The starting design is a 63-residue minibinder with three helices, modelled against a largely helical face of its target, a hydrolase.

Starting design: SEERRRLEARLSAALDQAVAKIRKYGGPDPGDAEDAAANMPPDELAEYDRLLDEIVRLLRELR

Target: MATLRAPRPERATSMPERIYLAGPMSPASFGLSEAPSDWDWNHPAFNRLAAQYRAQGYEVVNPAELDAEAGDVGDLEWHEYLRRDIKVLADCTRIVMLPGWHNSKGARLEHYIASELGFEVDYL

In silico complex, binder last:
């Protein structure tokens, strides 16, 4: 009957499963002091998972896609990306932790917040 | 609504403060993605914990 609305008027029990992907991207999250010249920010892993979950019918928030949409703006910093991501996380109901997420400051914060909000948590 | 707008502004402010602490104390040495909280002095950690509690509370109200 009712379709899901773009604004958030509906209760959580009637919303579709919306998955947030969280995990390491930066060289530091992988134990590297400098970015290798071909560092891909782990985007292929994020994008592959997003495609897999979307093929199963989930809505997916993929930070790698959000980063790609933002482009290189020069003066945006890590904390501004994280702040964007936390606001989007609030509209999800499930979080998927990619391997190595313990080594990511952003992913650890996202994990804490999602857990406190009662998300379903998947560990890969 | 005006209440939702007020809640979102408070959330943004709390996020700004929490992230500033993460930047200040996070990962000064190469080779790891250490939890910034582990590097905080006790008074900074207490304030960081209060900010996290505020963020969660605000997000619960906005859901």
């Amino acid at each position: 009957m009712a379709t899901l609305r773009a604004p958030r008027p509906e209760r959580a029990t009637s919303m579709p499963e919306r998955i947030y992907l969280a995990g390491p991207m930066s060289p530091a999250s992988f134990g590297l002091s400098e970015a290798p010249s071909d560092w891909d920010w782990n985007h292929p892993a994020f994008n592959r998972l997003a495609a897999q979950y979307r093929a199963q019918g989930y809505e997916v928030v993929n930070p790698a896609e959000l980063d790609a949409e933002a482009g290189d703006v020069g003066d945006l910093e890590w904390h501004e990306y994280l702040r964007r991501d936390i606001k989007v996380l609030a509209d999800c109901t499930r979080i998927v932790m990619l391997p190595g997420w313990h080594n990511s400051k952003g992913a650890r914060l996202e994990h804490y917040i999602a857990s406190e909000l009662g998300f379903e948590v998947d560990y890969l | 609504s005006e209440e939702r707008r007020r809640l979102e502004a408070r959330l943004s402010a709390a996020l700004d403060q929490a992230v500033a602490k993460i930047r200040k104390y996070g990962g000064p040495d190469p080779g790891d993605a250490e939890d910034a909280a582990a590097n905080m002095p006790p008074d900074e950690l207490a304030e960081y914990d209060r900010l996290l509690d505020e963020i969660v509370r605000l997000l619960r109200e906005l859901r």

The binder's first helix runs along target Trp78, His79, Arg83, Ile86 and Lys87, with binder Asp16 forming a salt bridge to Arg83. Its second helix reaches target Arg108, and its third lies against target Tyr112, Glu116 and Leu117. All structures and binding changes here are computed, not measured in the lab. Each step mutates the best binder so far, called the reference, and is compared with it.

Q: Does Ala33Thr/Val56Phe help or harm binding? Ala33, in the second helix, grazes target His102 and Lys105, while Val56, in the third, rests against target Glu116.

A: It harms predicted binding, so the starting design stays the reference. The variant cannot be placed reliably on the target. A phenyl ring may be too bulky at position 56, but either mutation could be responsible.

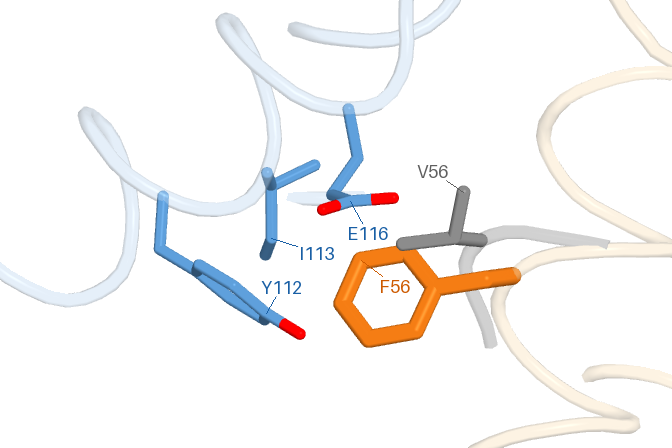
Val56Phe beside target Tyr112, Ile113 and Glu116, with the old side chain gray, the new one orange and target residues blue. Throughout, dashed lines are the polar contacts of just the one model drawn; the text goes by what most predictions agree on, which may be fewer bonds.

Q: Would Val19Ala be preferred over the reference? Val19 sits in the first helix, against target His79.

A: Yes, it is predicted to bind far better and becomes the reference. Ala19 meets target Trp78 as well as His79, and binder Ile22 gains contact with target Lys105. A smaller side chain touching more of the target suggests that valine's branches hold the helix away from the surface.

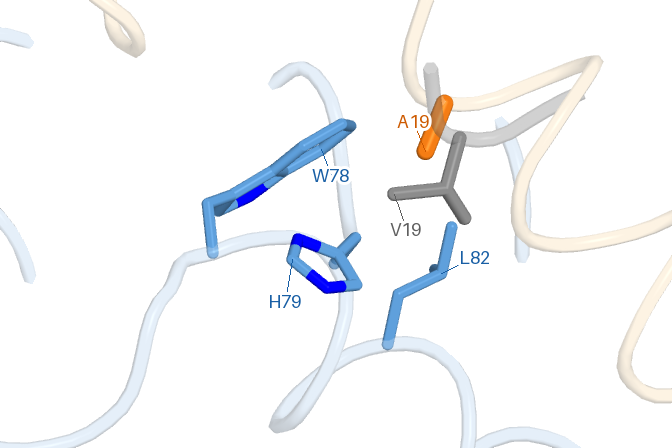
Val19Ala beside target Trp78, His79 and Leu82.

Q: Does Pro30Tyr/Gly31Tyr/Val56Asp improve affinity? In the loop after the first helix, Pro30 has no steady contact and Gly31 brushes target Ala28. Val56 lies against target Glu116.

A: No, predicted affinity drops sharply, and no dependable binding arrangement emerges. Aspartate could be repelled by target Glu116, and two tyrosines could distort the loop.

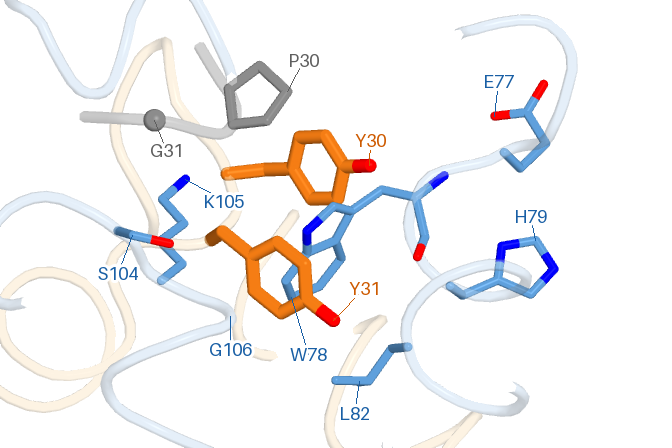
Gly31Tyr and Pro30Tyr laid onto the reference's pose, with target Trp78, His79 and Lys105.

Q: Would Asp16Arg/Arg23Ile count as affinity maturation? In the first helix, Asp16 pairs with target Arg83, and Arg23 lightly touches target Glu77, Trp78 and His79.

A: No, it severely erodes predicted affinity and leaves the binder's placement uncertain. The charge reversal is the natural suspect, since it replaces a salt bridge with two neighboring positive charges.

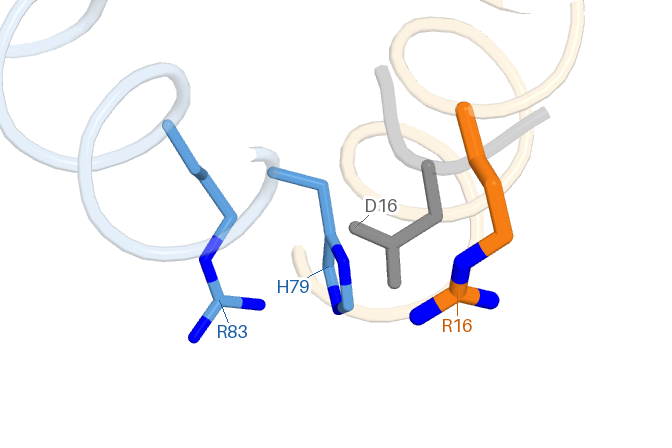
Asp16Arg beside target His79 and Arg83.

Q: Is Pro30Gln/Ala33Tyr a help or a harm? Pro30 has no lasting target partner, while the backbone of Ala33 now hydrogen-bonds to target Arg108.

A: It harms modelled binding. Neither new residue holds a steady contact, so the bond to target Arg108 is gone. Binder Leu15 gains contact with target Leu82, but binder Arg63 loses a hydrogen bond to the backbone of target Leu117, which suggests that the whole binder shifts.

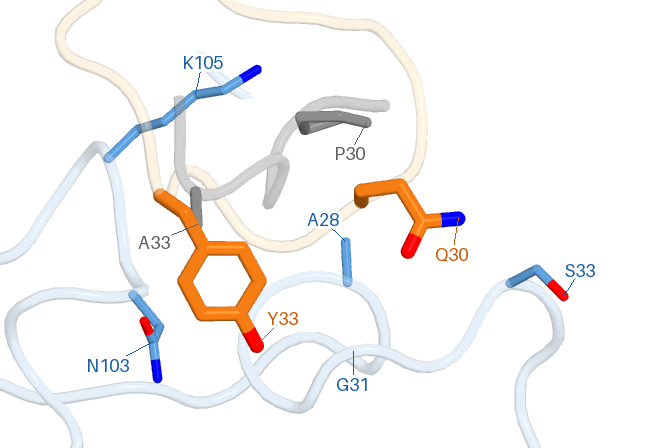
Ala33Tyr and Pro30Gln with target Ala28, Asn103 and Lys105.

Q: Would Ala19Phe/Arg23Met/Gly26Lys engage the target better than the reference? Ala19 nestles against target Trp78 and His79, Arg23 skims the same patch, and the loop backbone at Gly26 hydrogen-bonds to target Lys105.

A: No, the reference is predicted to bind far better. The variant has no well-defined placement. Phenylalanine probably overfills the space at position 19, and the new lysine may be repelled by target Lys105.

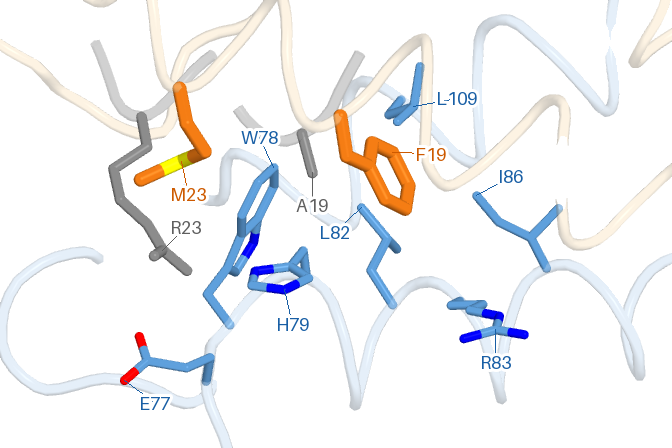
Ala19Phe and Arg23Met with target Glu77, Trp78, His79 and Leu82.

Q: Does affinity rise with Asp29Ile/Pro30Tyr/Leu52Tyr? Loop residues Asp29 and Pro30 make no steady contact, and Leu52, in the third helix, leans on target Tyr112.

A: No, computed affinity falls steeply, with no trustworthy complex to explain why. Tyrosine may fit poorly in leucine's place, or the altered loop may lose its shape.

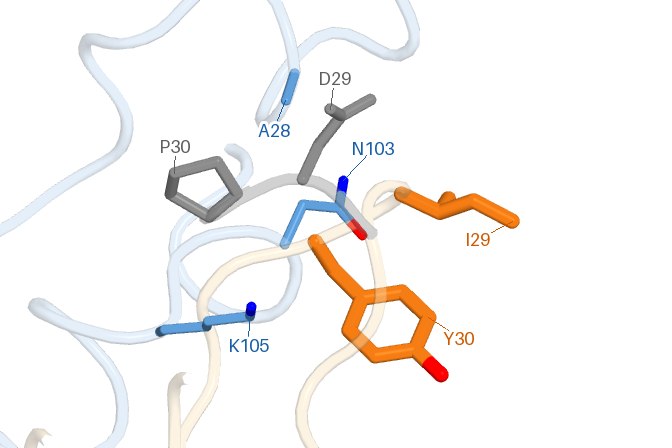
Pro30Tyr and Asp29Ile laid onto the reference's pose, with target Ala28, Asn103 and Lys105.

Q: Is Asp16Pro an affinity-maturing change? Asp16 lies against target Arg83 and forms a salt bridge with it.

A: No, it greatly erodes predicted affinity, and the binder finds no clear seat. Proline removes the negative charge and tends to disrupt helices, so the loss may reflect both effects.

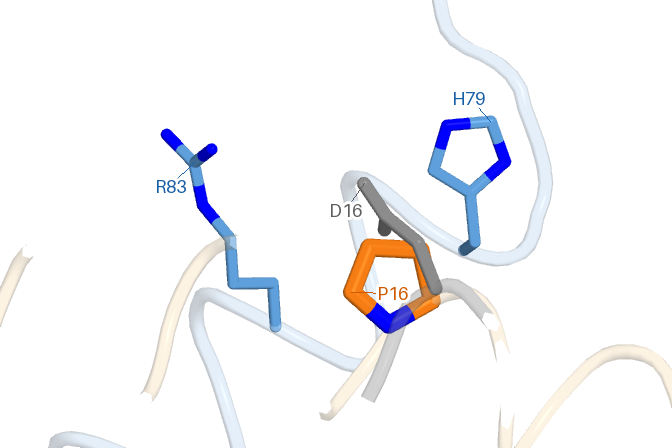
Asp16Pro beside target His79 and Arg83.

Q: Does Gly27Ile/Asp53Gly/Val56Pro help or harm? Gly27 in the loop and Asp53 in the third helix just reach target Lys105 and Tyr112, respectively, and Val56 contacts target Glu116.

A: It harms predicted binding badly, leaving no reliable pose. Glycine and proline about a turn apart probably destabilize the third helix.

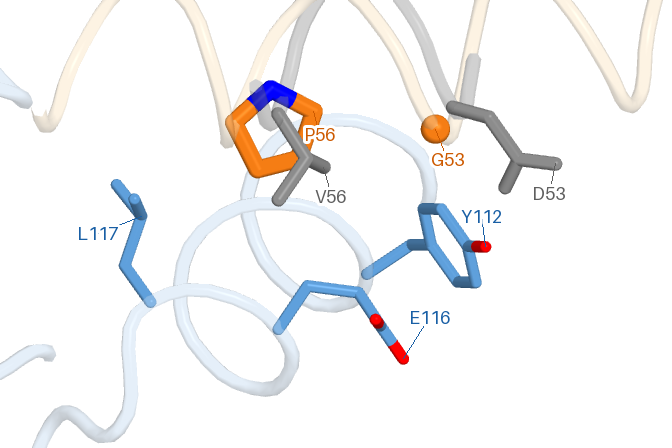
Val56Pro and Asp53Gly with target Tyr112, Glu116 and Leu117.

Q: Would Arg23Leu/Gly31Ser/Ala33Pro be preferred over the reference? Arg23 only skims target Glu77, Trp78 and His79, Gly31 brushes target Ala28, and the Ala33 backbone bonds to target Arg108.

A: Yes, it is predicted to bind better, and all three mutations are carried forward. Leu23 settles against target Trp78, Ser31 grazes the target's Gly31 and Leu32, and Pro33 meets target Asn103. Leucine plausibly suits the tryptophan ring, and proline may steady the start of the second helix, but the contributions cannot be separated.

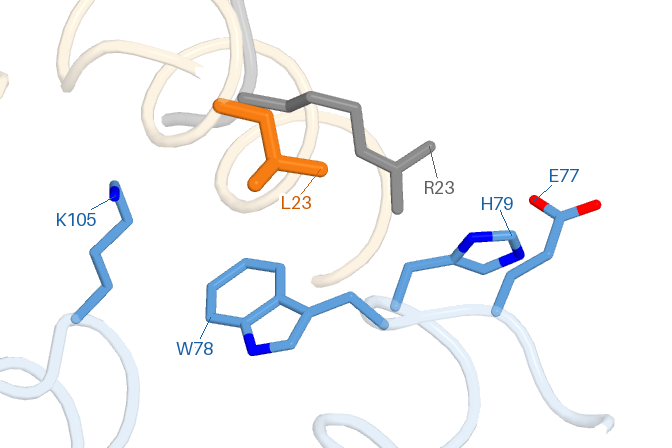
Arg23Leu with target Glu77, Trp78, His79 and Lys105.

Q: Does Pro30Trp improve affinity? In the new reference, Pro30 lightly touches target Ala28, Leu32 and Ser33.

A: No, predicted affinity is about steady, and the reference keeps proline. Trp30 lies against target Ala28 and Gly31 and makes a backbone-to-backbone hydrogen bond with that alanine. These added contacts bring no evident benefit.

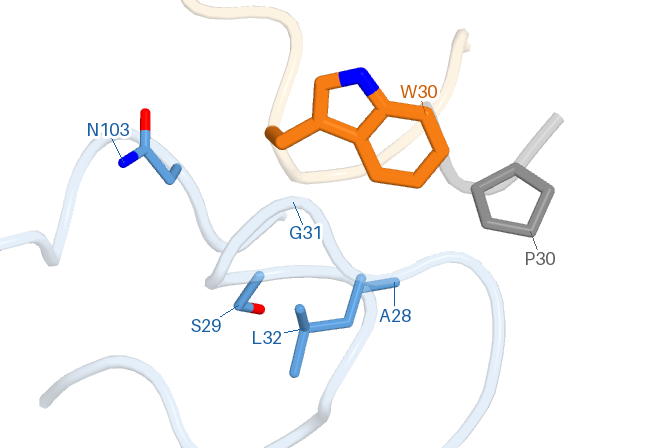
Pro30Trp with target Ala28, Gly31 and Leu32, the old binder laid onto the new pose.

Q: Would Leu15Phe/Pro33Asn/Leu52Tyr mature affinity? Leu15, in the first helix, presses against target Arg83 and Ile86, Pro33 against target Asn103, and Leu52 against target Tyr112.

A: No, computed affinity erodes heavily, and the pose becomes uncertain. Aromatic rings may crowd sites that fit leucine. Leu52Tyr has now appeared in two poor variants, though in neither is it the only mutation.

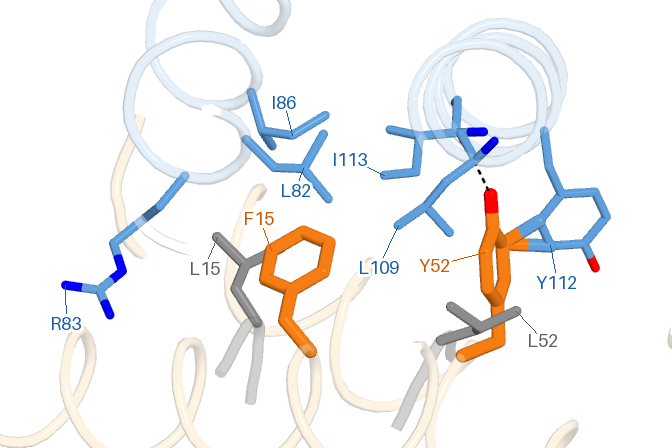
Leu15Phe and Leu52Tyr with target Arg83, Ile86 and Tyr112.

Q: Does Ile22Glu/Arg63Lys help or harm binding? Ile22, in the first helix, touches target Trp78 and Lys105, and the terminal Arg63 hydrogen-bonds to the backbone of target Ala90.

A: It does great harm to predicted binding, and no convincing complex forms. Burying glutamate beside tryptophan is probably costly even with a lysine nearby, and the shorter Lys63 may miss arginine's hydrogen bond.

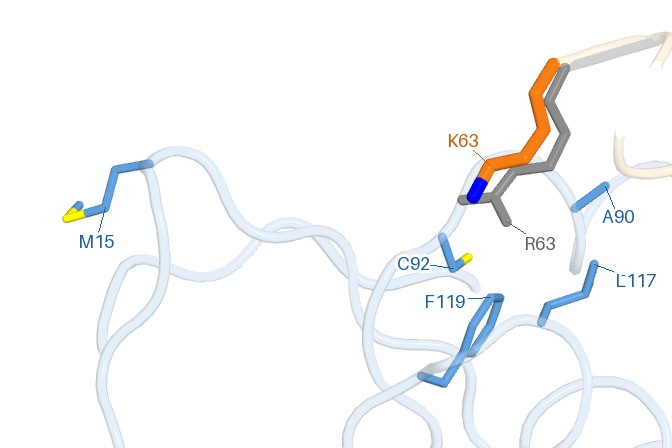
Arg63Lys with target Ala90, Cys92, Leu117 and Phe119.

Q: Would Ala19Leu be favored over the reference? Ala19 fits against target Trp78 and His79.

A: No, the reference is expected to bind far better. Leu19 keeps both contacts and adds target Leu82 and Arg83, but binder Leu59 loses touch with target Ile86. The larger side chain seems to act as a wedge, gaining local contacts at the expense of the overall fit.

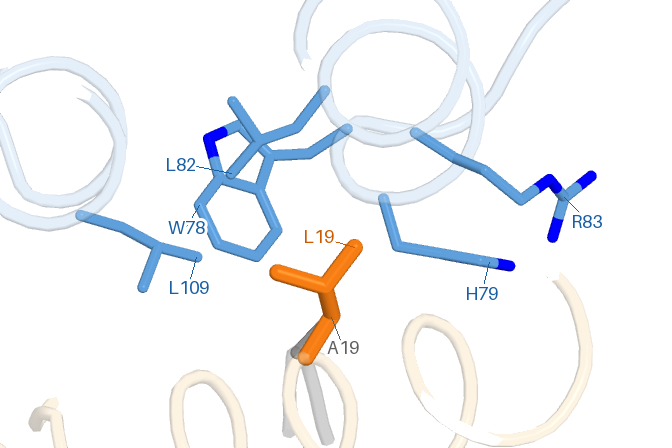
Ala19Leu with target Trp78, His79, Leu82 and Arg83.

Q: Is affinity improved by Asp16His/Ile22Leu/Arg63Met? Asp16 pairs with target Arg83, Ile22 contacts target Trp78 and Lys105, and Arg63 bonds to the backbone of target Ala90.

A: No, modelled affinity drops a long way, and the new contacts cannot be read reliably. Losing a salt bridge and a hydrogen bond together is a plausible cause, which could mask any effect of the conservative Ile22Leu.

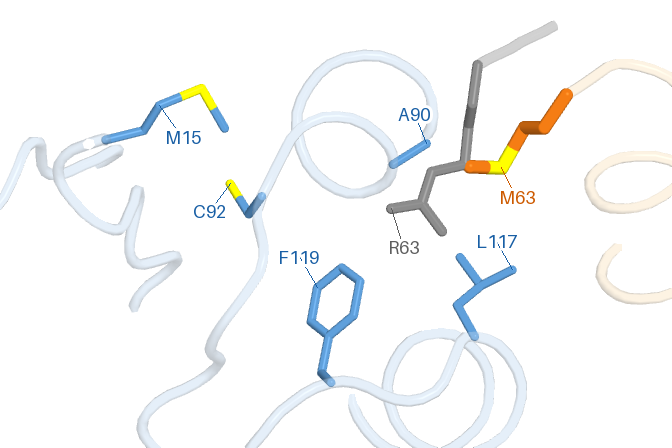
Arg63Met with target Ala90, Cys92, Leu117 and Phe119.

Q: Would Leu15Met/Tyr48Phe/Arg63Trp be considered affinity-maturing? Leu15 rests on target Arg83 and Ile86, Tyr48 in the third helix grazes target Leu109, and Arg63 bonds to target Ala90.

A: No, it strongly erodes predicted affinity, leaving the binding mode unresolved. Tryptophan may be a poor substitute for a flexible arginine reaching toward the target backbone, though the other mutations could also matter.

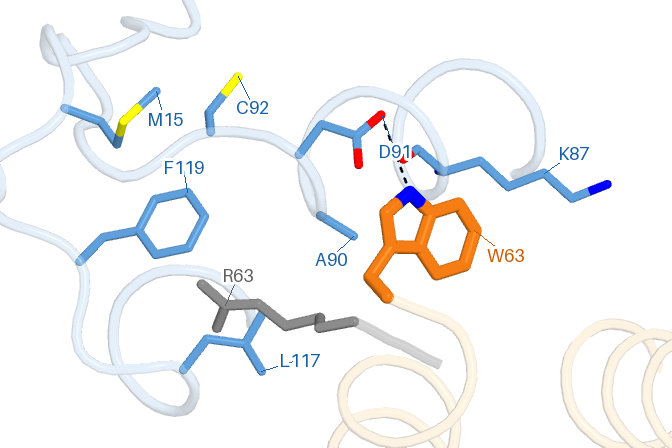
Arg63Trp with target Ala90, Asp91, Cys92 and Phe119.

Q: Is binding helped or harmed by Ser12Tyr/Asp16Gln/Arg63Leu? Ser12, in the first helix, hydrogen-bonds to target Lys87, Asp16 pairs with target Arg83, and Arg63 bonds to target Ala90.

A: Predicted binding is greatly harmed, and the binder has no settled position. Glutamine lacks aspartate's charge and leucine's side chain cannot hydrogen-bond, so several polar links probably weaken at once.

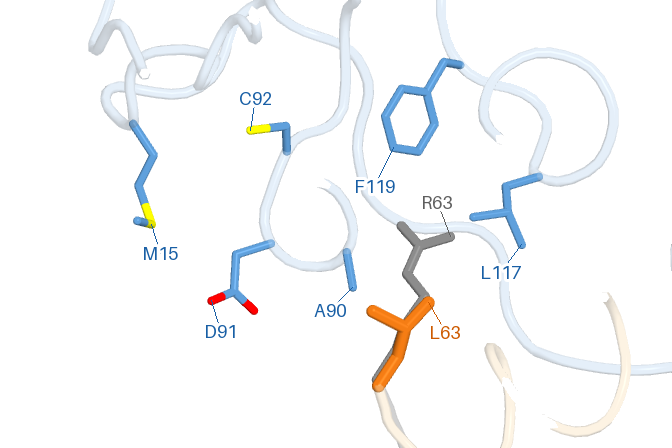
Arg63Leu with target Ala90, Cys92, Leu117 and Phe119.

Q: Would Leu15Val/Ala18Val/Asp32Pro be preferred over the reference? Leu15 contacts target Arg83 and Ile86, while Ala18 in the first helix and Asp32 in the loop have no steady partners.

A: Yes, it is predicted to bind better and becomes the reference. Val15 adds target Leu82 to the existing contacts, Val18 reaches target Leu109, and Pro32 makes no steady contact. Binder Glu8, Ser12 and Asp29 now touch target Lys87, Arg83 and Ala28, respectively, while the polar links from binder Ser12, Asp35 and Arg63 to target Lys87, Arg108 and Ala90 are lost. Redistributing bulk along the helix may improve the fit enough to compensate, or proline may stiffen the loop.

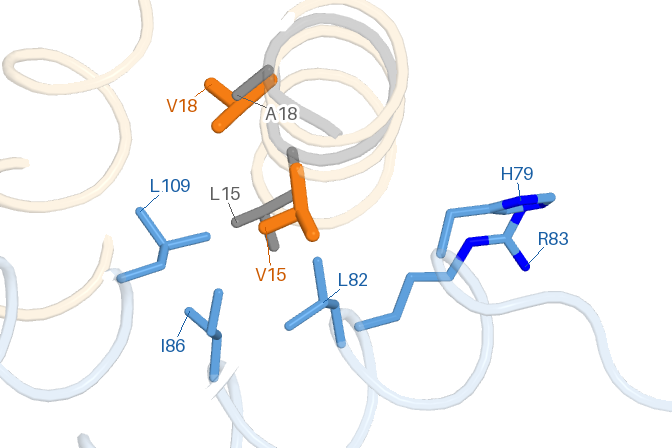
Leu15Val and Ala18Val with target Leu82, Arg83, Ile86 and Leu109.

Q: Does Ile22Leu/Asp35Glu improve affinity? Ile22 lies against target Trp78 and Lys105, and Asp35, in the second helix, now has no steady contact.

A: Yes, predicted affinity improves, and both mutations are kept. Leu22 has the same partners, and Glu35 still has none. Binder Arg4 gains a salt bridge with target Asp91, the binder's Gly27 backbone bonds to target Lys105, and binder Asp29 meets target Ser29. Meanwhile, binder Ser12, Val18 and Pro30 lose contact with target Arg83, Leu109 and Gly31, respectively. The mutated residues' own contacts do not explain the gain, which may come from a small repositioning.

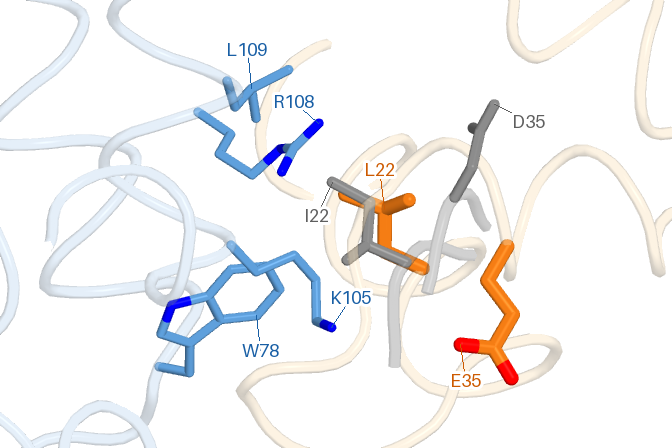
Ile22Leu and Asp35Glu with target Trp78, Lys105, Arg108 and Leu109.

This variant is the best overall and is predicted to bind far better than the starting design. It carries Leu15Val/Ala18Val/Val19Ala/Ile22Leu/Arg23Leu/Gly31Ser/Asp32Pro/Ala33Pro/Asp35Glu.

Final design: SEERRRLEARLSAAVDQVAAKLLKYGGPDPSPPEEAAANMPPDELAEYDRLLDEIVRLLRELR

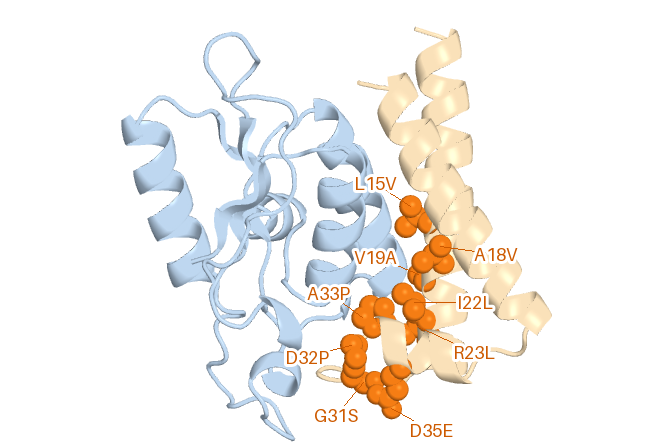
The final complex, with the target pale blue, the binder pale orange and side chains that differ from the start as orange spheres.

Q: What does this target want from a binder?

A: The predictions most clearly favor a small side chain at binder position 19, facing target Trp78 and His79, where alanine far outperforms valine and leucine. Around it they favor moderate aliphatic residues, though these are tested only in combination: Val15 against target Leu82, Arg83 and Ile86, and Leu22 and Leu23 against target Trp78. Every favored design keeps Asp16 opposite target Arg83.

In the final model, the binder's loop and second helix offer backbone hydrogen bonds and acidic side chains to a basic patch, with Asp29 pairing with target Lys105 and Glu34 with target Arg108. Binder Pro32 and Pro33 rest on the same patch. Along the third helix, aliphatic Leu52, Ile55, Val56 and Leu59 cover target Tyr112, Ile113, Glu116 and Leu117, and binder Arg63 bonds to the backbone of target Cys92.

The predictions disfavor bulk at position 19 and proline in mid-helix. Less certainly, since the evidence comes from combined mutations, they disfavor aromatic rings at 15, 52 or 56, acids at 22 or 56, and replacing Asp16 or Arg63. Overall, they appear to reward a close fit across the whole face more than extra contacts from one large side chain.